Student: The target is a carrier domain-containing protein from Actinomycetes: MGIGKDEIIDILSGCDSAGLPETIDDDTLLVIDSYTAIWIQHLLEERHGIVVKLSGETTDIDSVSGLHALINRKLDVGHE

The starting antibody Fv, numbered sequentially along each chain, is: VH: EVQLVESGGGLVQPGKSLKLSCEASGFTFSSYDMHWVRQAPGRGLESVAYIIAGSDPTKYADAVKGRFTVSRDNAKNLLFLQMNILKSEDTAMYYCARDFLEDSYWGQGTMVTVSS VL: DIQMTQSPSSLPASLGDRVTINCQASQDVSFLLNWYQQKPGKAPKLLIYYTDKLADGVPSRFSGSGSGRDSSFTISSLESEDIGSYYCQQIYKSPFTFGPGTKLEIK

Predicted starting complex, target first:
């Protein structure tokens, strides 16, 4: 199983660098810059031991669902 | 190899405008957030403007808000800084920088002098 | 804006010395702090990213440490090519502010 949306929302809620809203859900429009991507990468590794590269790959991601799909796609490649 | 080359600097009178350009090569420009950083003669570094890879949003230092506009043309690998209502305190070397992450790259800078 | 300070502002040292430069942020910046070297007339060069990670191609005599508000930068054995100015930078919250710099000189 991959990383759940609730965990992604929790990781985002701790990120102060990108000016994300205090309350984040599936309907929240996200702007994920390089610095937010590094924050997510760091916490995925720290909390779950998951090493993924997101910097440079989040330009078109504007939602929790989009971010969830990207992260889990990378985890599926790593399970081969 | 990654290269960033700034241009458009020069001597300009207070209240006038200049537009700086930065030409990028050696990487996929459209995938990277970009920055303008300035350094007044004999002074430290100051972040000026920031634009994400998707071109919005943009962010600015308080000292330049409402006067400077950062933009990019991803098809032409160009980053721009439109500087309006220039003041003497805007005199500085202006650097184009790729993001401030592990692969940090800076141009050599272009000098802007605002003097009467 | 997050205010950054550095100490000392000027640092004369001898070849072979261990040199330490300190950086303090006005608030917690987590691991999101970089160190740069700047030579006269040149753009800054990244030495340390994310507090303690050595940038590619940077000699192992350079290192960083710290957490939260307080970080330090160390050169284990000073070499003549290490003359220049050193800046810390927080990348936690925009605007990504720099410290005022430390000028390192050989005695």
């Amino acid at each position: 199983m991959g990383i759940g949306k609730d965990e992604i929302i929790d990781i985002l809620s701790g990120c102060d660098s990108a000016g994300l809203p205090e309350t984040i859900d599936d309907d929240t429009l996200l702007v994920i810059d390089s610095y937010t991507a590094i924050w997510i990468q760091h916490l995925l590794e720290e909390r779950h031991g998951i090493v993924v590269k997101l910097s440079g790959e989040t330009t078109d991601i504007d939602s929790v669902s989009g971010l969830h799909a990207l992260i889990n796609r990378k985890l599926d490649v790593g399970h081969e | 190899e990654v290269q960033l080359v700034e241009s458009g600097g020069g001597l300009v009178q207070p209240g006038k405008s200049l537009k700086l350009s930065c030409e990028a090569s050696g990487f996929t420009f459209s995938s990277y957030d970009m920055h303008w950083v300035r350094q007044a003669p004999g002074r430290g570094l100051e972040s000026v403007a920031y634009i994400i890879a998707g071109s919005d949003p943009t962010k600015y230092a308080d000292a330049v808000k409402g006067r400077f506009t950062v933009s990019r043309d991803n098809a032409k690998n160009l980053l721009f800084l439109q500087m309006n209502i220039l003041k003497s305190e805007d005199t500085a070397m202006y650097y184009c920088a790729r993001d401030f992450l592990e692969d940090s790259y800076w141009g050599q800078g272009t000098m802007v002098t605002v003097s009467s | 804006d997050i205010q950054m300070t550095q100490s000392p502002s000027s640092l004369p040292a001898s070849l072979g010395d261990r040199v330490t430069i300190n950086c303090q942020a006005s608030q917690d910046v987590s691991f999101l702090l970089n160190w740069y070297q700047q030579k006269p007339g040149k753009a800054p060069k990244l030495l340390i990213y994310y507090t303690d990670k050595l940038a590619d191609g940077v000699p192992s005599r350079f290192s960083g440490s710290g957490s939260g508000r307080d970080s330090s930068f160390t050169i284990s054995s000073l070499e003549s090519e290490d003359i220049g100015s050193y800046y810390c930078q927080q990348i936690y919250k925009s605007p990504f502010t720099f410290g005022p710099g430390t000028k390192l000189e050989i005695k």

Tutor: The structures and binding effects are all model predictions, and experiments might show otherwise.

Student: The first candidate has VH I52V and VL S30F. VH Ile52 grazes target Val31 and Asp33, and VL Ser30 grazes target Trp39. What happens?

Tutor: The pair is predicted to be helpful and becomes the reference. VH Val52 stays peripheral, but VL Phe30 rests against Trp39, as does VL Leu32, and VL Tyr92 hydrogen-bonds to the backbone of target Gly14. Covering the tryptophan plausibly helps, though neither substitution is tested alone.

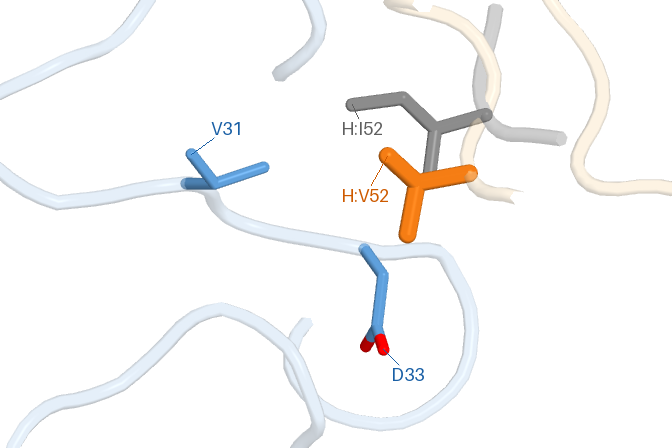
VH I52V beside target Val31 and Asp33, with the old side chain gray, the new one orange and target residues blue. These views use one predicted model apiece and draw its polar contacts as dashes; the description keeps to bonds found in a majority of the models.

Student: Next are VH D33T, VH E102R and VL Y92R. VH Asp33 hydrogen-bonds to target Ser34, VH Glu102 has no steady contact, and VL Tyr92 meets target Gly14 and Trp39.

Tutor: These are predicted to be very harmful. VL Arg92 keeps those contacts and VH Arg102 makes none. VH Thr33 touches target Tyr35 but loses the Ser34 bonds, while VH Tyr50 loses its bond to target Asp33. Those polar losses may explain it.

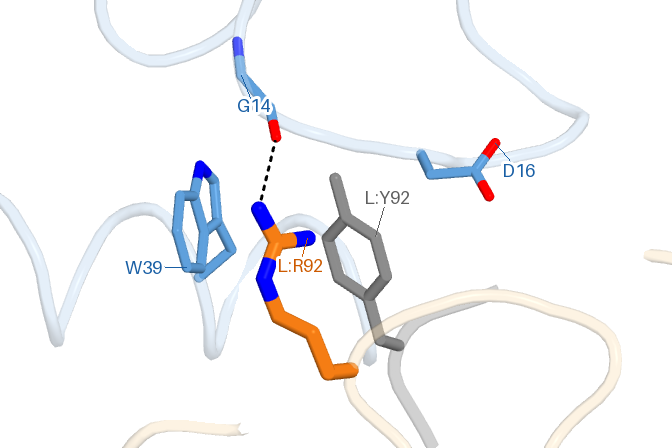
VL Y92R with target Gly14, Asp16 and Trp39.

Student: What about VH Y50R and F100Y? Tyr50 bonds to target Asp33 and touches Ala18 and Tyr35; Phe100 holds target Tyr35 by packing and a backbone hydrogen bond.

Tutor: The prediction is strongly harmful, with no reliable placement of the antibody. Both substitutions alter rings around Tyr35, so either could be responsible.

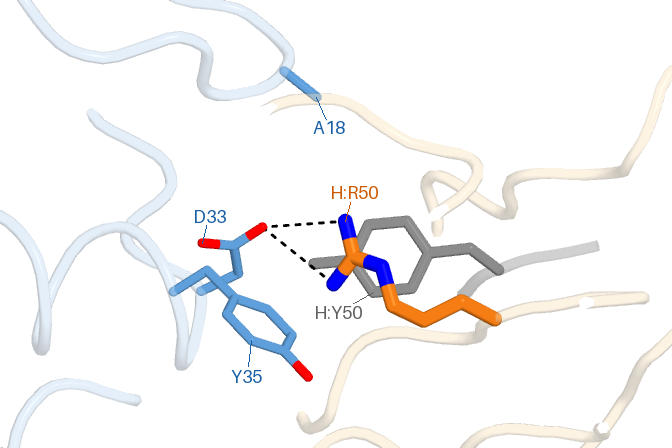
VH Y50R with target Ala18, Asp33 and Tyr35.

Student: And VH D56E with L101P? Asp56 brushes target Val31, while Leu101 lies against target Tyr35 and Ile38.

Tutor: This candidate is predicted to be very harmful. VH Glu56 remains marginal, VH Pro101 keeps only Ile38, and VH Phe100 loses its backbone bond to Tyr35. Proline restricts the backbone and may distort this loop.

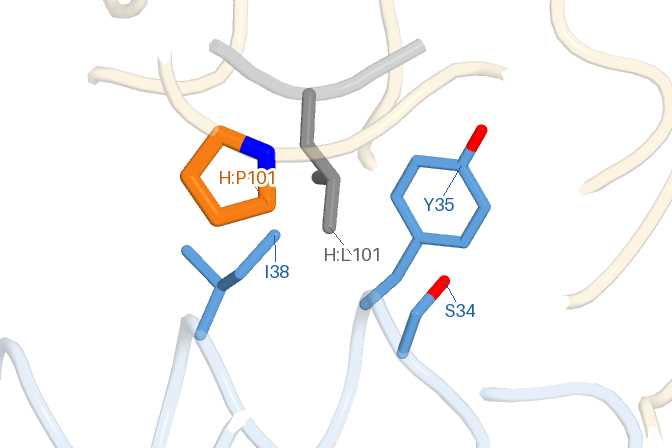
VH L101P with target Ser34, Tyr35 and Ile38.

Student: Now VH D33Y, A53S and F100M. Asp33 bonds to target Ser34, Ala53 skims target Thr59, and Phe100 holds target Tyr35.

Tutor: Together they are predicted to be severely harmful, and the binding arrangement is uncertain. A bulky ring replacing the carboxylate might crowd Ser34, but the causes cannot be separated.

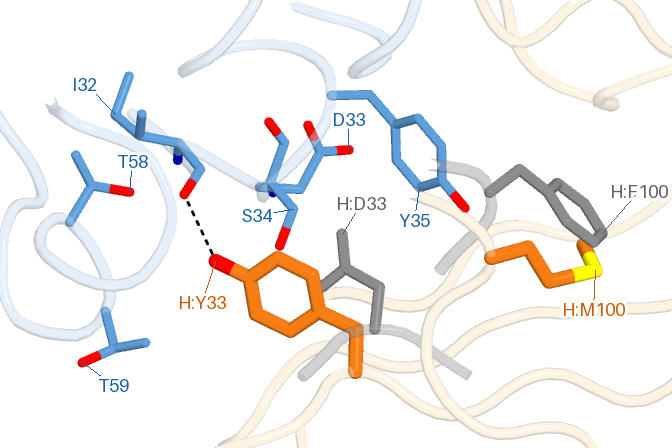
VH D33Y and F100M with target Ile32, Asp33, Ser34, Tyr35, Thr58 and Thr59.

Student: How about VH D33E, VL I91T and VL Y92L? VH Asp33 bonds to target Ser34, VL Ile91 touches target Tyr35, and VL Tyr92 meets target Gly14 and Trp39.

Tutor: These are predicted to be helpful, and all enter the reference. The longer VH Glu33 keeps the Ser34 bonds and lies against target Asp33, Ser34 and Tyr35, despite the like charge on Asp33. VL Thr91 still touches Tyr35. VL Leu92 contacts target Cys15 and Trp39, and both it and VL Ser94 form backbone bonds with target Asp16. This closer fit may outweigh a lost salt bridge from VL Lys93 to Asp16.

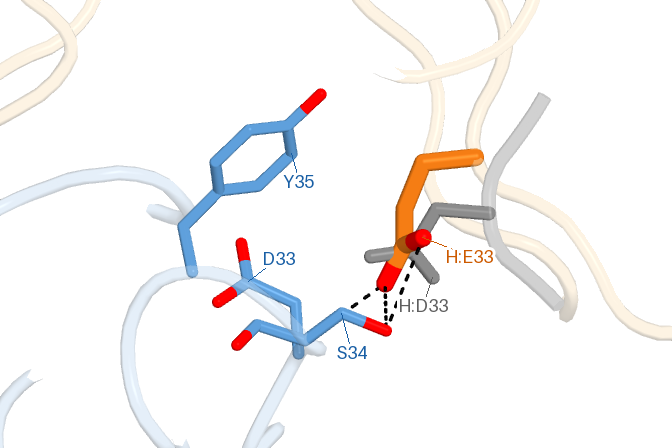
VH D33E with target Asp33, Ser34 and Tyr35.

Student: Next come VH E33H, VL F30Y and VL S94I. Glu33 bonds to target Ser34, Phe30 covers target Trp39, and Ser94 bonds to target Asp16 and Ser17.

Tutor: The set is predicted to be very harmful, leaving no dependable pose. Removing the carboxylate or the serine hydroxyl could each disrupt hydrogen bonding.

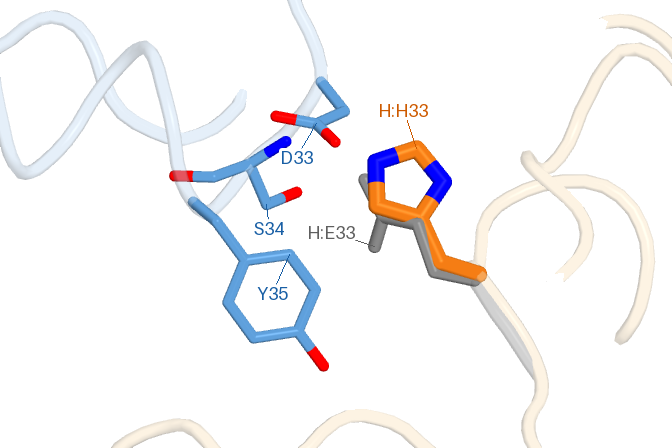
VH E33H overlaid on the reference pose, with target Asp33, Ser34 and Tyr35.

Student: What of VH Y50I and D56E? Tyr50 bonds to target Asp33 and touches Tyr35; Asp56 only brushes target Val31.

Tutor: Strongly harmful is the prediction, and the complex is poorly defined. Isoleucine offers neither ring nor hydroxyl, making it the natural suspect, although D56E has now appeared in another unfavorable pair.

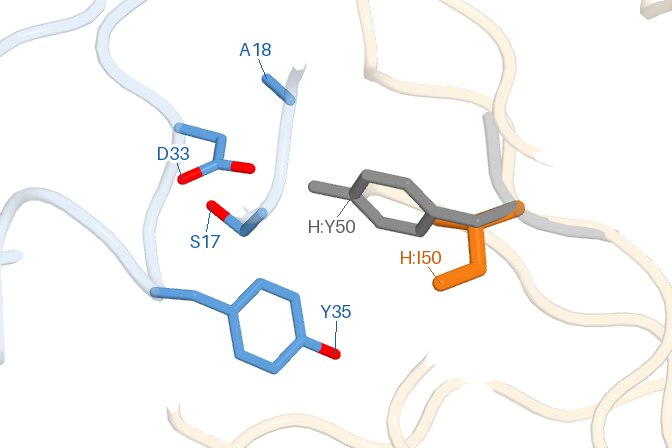
VH Y50I overlaid on the reference pose, with target Ser17, Ala18, Asp33 and Tyr35.

Student: Consider VH F100L, VL L92F and VL K93E. Phe100 holds target Tyr35, Leu92 meets target Cys15, Asp16 and Trp39, and Lys93 lies against Asp16.

Tutor: They are predicted to be harmful. VH Leu100 has no steady contact, VL Phe92 keeps only Trp39, and VL Glu93 puts negative charge near Asp16. VL Ser94 also loses backbone bonds. Weaker packing and repulsion may both contribute.

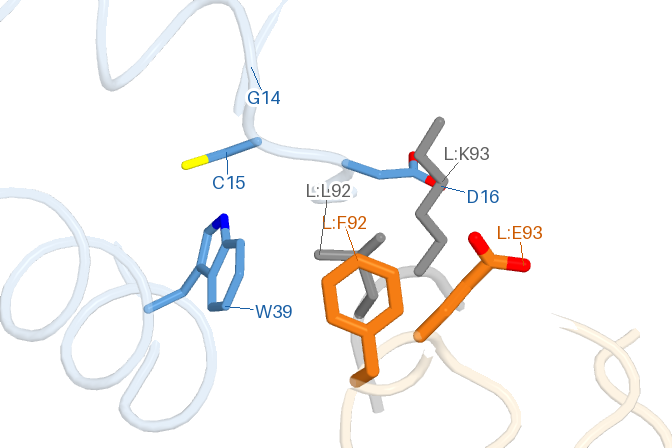
VL L92F and K93E with target Gly14, Cys15, Asp16 and Trp39.

Student: And the reversions VH V52I and VL L92Y? Val52 now touches target Val31, and Leu92 meets target Cys15, Asp16 and Trp39.

Tutor: Going back is predicted to be harmful. Both larger residues make only glancing contact, and VL positions 92 and 94 lose their backbone pairing with Asp16. The smaller side chains may let the loops settle closer.

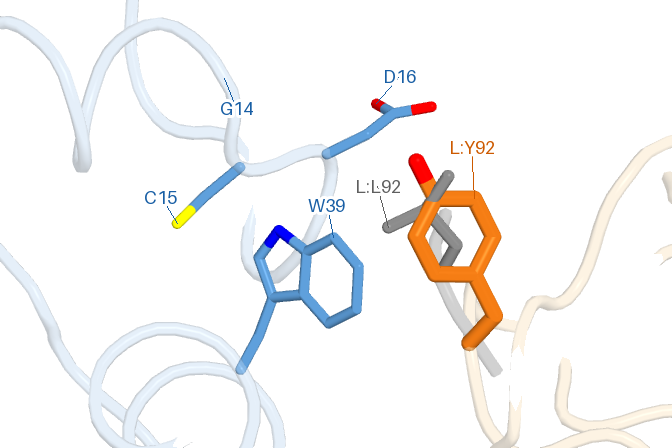
VL L92Y with target Gly14, Cys15, Asp16 and Trp39.

Student: What about VH Y50T with VL Y50F? The VH tyrosine meets target Asp33 and Tyr35, while the VL tyrosine touches target Ile38.

Tutor: This pair is predicted to be very harmful, with no trustworthy pose. The VL position keeps its ring, so suspicion falls on VH Thr50, probably too short to replace tyrosine's contacts.

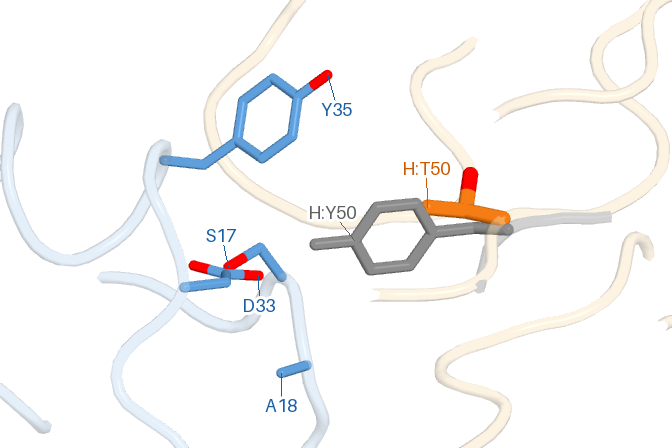
VH Y50T overlaid on the reference pose, with target Ser17, Ala18, Asp33 and Tyr35.

Student: Then there are VH E33L, F100I and L101F. All the original residues touch target Tyr35, and Glu33 and Leu101 also meet target Ser34.

Tutor: The combination is predicted to be severely harmful, and no clear complex emerges. Leucine cannot make glutamate's side-chain hydrogen bonds, and the other substitutions probably reshape the space around Tyr35.

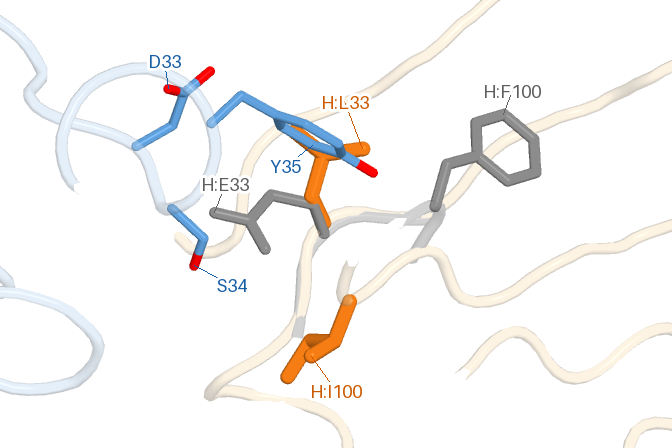
VH E33L and F100I overlaid on the reference pose, with target Asp33, Ser34 and Tyr35.

Student: How do VH P57A, VH D99G and VL D52K fare? Pro57 touches target Ala18 and Val31, Asp99 grazes target Tyr35, and VL Asp52 has no steady contact.

Tutor: They are predicted to be helpful and become the reference. Each position keeps much the same contacts, but VH Tyr50 gains a bond to the Ala18 backbone, and VH Val52 moves from Val31 to Ala18 and target Asp33. Added flexibility may help, as may less negative charge against an acidic target.

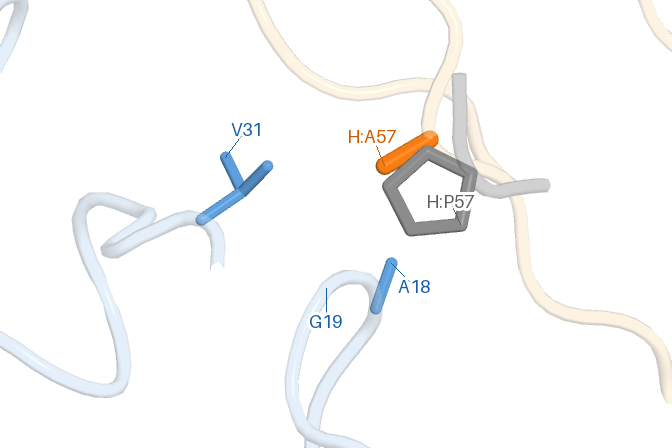
VH P57A with target Ala18, Gly19 and Val31.

Student: Next are VH S55N, K59V and G99E. Ser55 skims target Val31, Lys59 salt-bridges to target Asp16 and touches Ala18, and Gly99 grazes target Tyr35.

Tutor: These are predicted to be harmful. VH Glu99 gains a backbone bond to Tyr35, but VH Asn55 has no steady contact, VH Val59 keeps only Ala18, and VH Tyr50 leaves Ala18. Losing the salt bridge while adding an acid is a plausible cost.

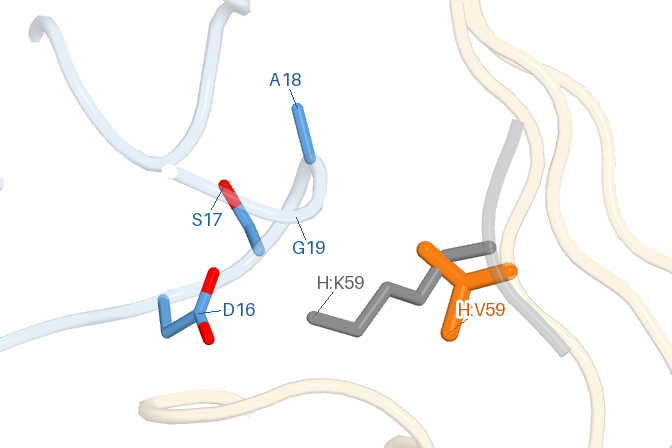
VH K59V with target Asp16, Ser17, Ala18 and Gly19.

Student: And VH E33S, T58D and F100Y? Glu33 bonds to target Ser34, Thr58 brushes target Ala18, and Phe100 holds target Tyr35.

Tutor: The result is predicted to be very harmful, with the antibody's position unresolved. Serine may be too short to stand in for glutamate, though the added acid or hydroxyl could also matter.

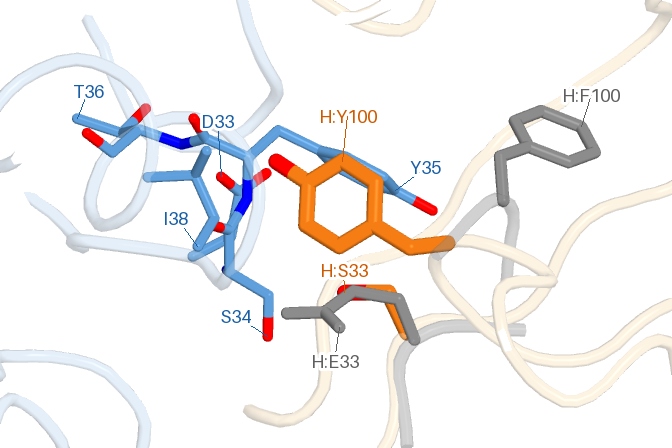
VH E33S and F100Y overlaid on the reference pose, with target Asp33, Ser34, Tyr35, Thr36 and Ile38.

Student: What about reverting with VH G99D and VL L92Y? Gly99 grazes target Tyr35; Leu92 meets target Cys15, Asp16 and Trp39.

Tutor: That is predicted to be strongly harmful. VH Asp99 gains a backbone bond to Tyr35, but VL Tyr92 keeps only Trp39, and VH Tyr50 and Val52 leave target Ala18. Both acids tried in place of Gly99 accompany lost Ala18 contacts, suggesting that glycine allows a better fit.

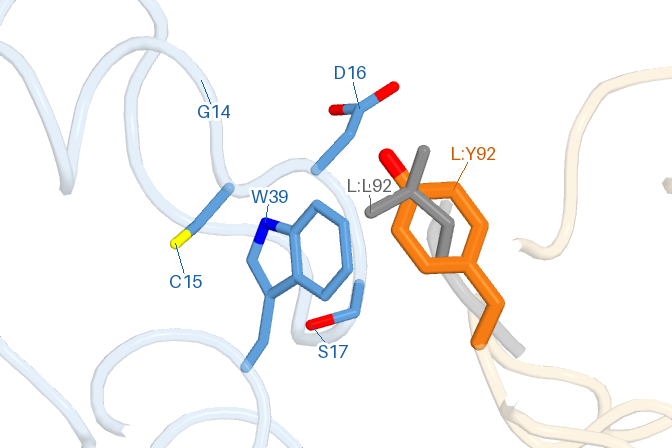
VL L92Y with target Gly14, Cys15, Asp16, Ser17 and Trp39.

Student: Now VH S55I, VL T91I and VL S94R. Ser55 skims target Val31, Thr91 now only grazes target Tyr35, and Ser94 hydrogen-bonds to target Asp16.

Tutor: These are predicted to be very harmful. VH Ile55 makes no steady contact, VL Ile91 touches Tyr35, and VL Arg94 salt-bridges to target Asp33. However, the antibody shifts, and VH Glu33 loses its bonds to target Ser34. The new bridge apparently cannot compensate for the disrupted hydrogen bonds.

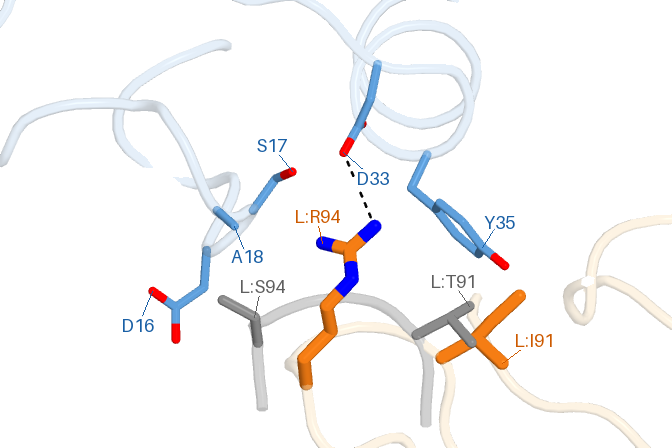
VL S94R and T91I with target Asp16, Ser17, Ala18, Asp33 and Tyr35.

Student: What of VH K59T, VL F30L and VL F96M? Lys59 meets target Asp16 and Ala18, Phe30 covers target Trp39, and Phe96 touches target Tyr35.

Tutor: The prediction is severely harmful. VL Leu30 and Met96 keep their partners, though without aromatic rings. VH Thr59 retains Ala18 but loses the salt bridge, and VH Val52 and Ala57 leave Ala18. Lost charge pairing and poorer packing may add up.

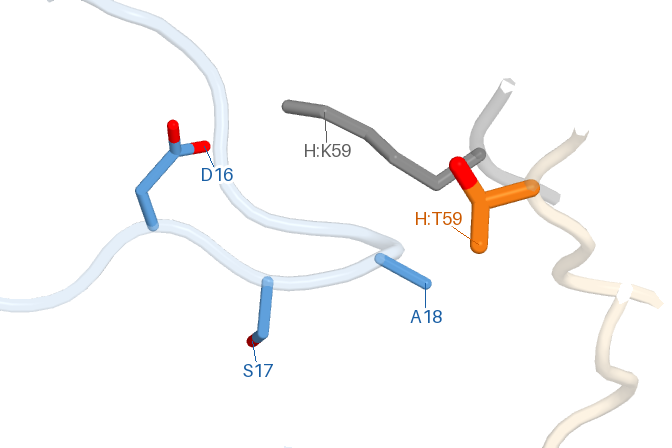
VH K59T with target Asp16, Ser17 and Ala18.

Student: Which design is best overall?

Tutor: It is the reference carrying VH D33E, I52V, P57A and D99G with VL S30F, D52K, I91T and Y92L. It is predicted to bind far better than the start, with a confidently modelled interface: VH: EVQLVESGGGLVQPGKSLKLSCEASGFTFSSYEMHWVRQAPGRGLESVAYIVAGSDATKYADAVKGRFTVSRDNAKNLLFLQMNILKSEDTAMYYCARGFLEDSYWGQGTMVTVSS VL: DIQMTQSPSSLPASLGDRVTINCQASQDVFFLLNWYQQKPGKAPKLLIYYTKKLADGVPSRFSGSGSGRDSSFTISSLESEDIGSYYCQQTLKSPFTFGPGTKLEIK

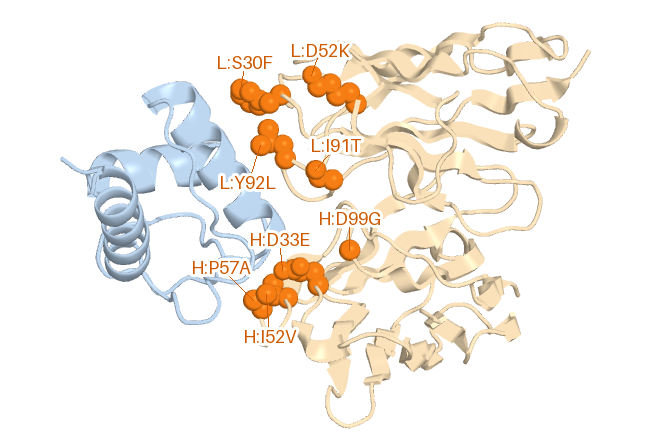
The final complex, with the target pale blue, the binder pale orange and side chains differing from the start as orange spheres.

Student: So what does this target want from a binder?

Tutor: The predictions favor enclosing target Tyr35 with VH His35, Tyr50, Phe100 and Leu101 and VL Phe96. Nearby, they favor a long carboxylate at VH 33 to bond with target Ser34, and tyrosine at VH 50 to reach target Asp33 and Ala18. Target Trp39, Ile38 and His42 suit aromatic cover from VL Phe30, Phe31 and Tyr50.

Along the target loop from Cys15 to Ala18, they favor leucine at VL 92, serine at VL 94 and lysine at VH 59 for Asp16, plus small residues at VH 52, 57 and 99. They disfavor proline at VH 101, acid at VL 93, bulk at VL 92 or 94, and replacing the rings around Tyr35. Since substitutions always come in groups, each single-position preference remains an inference.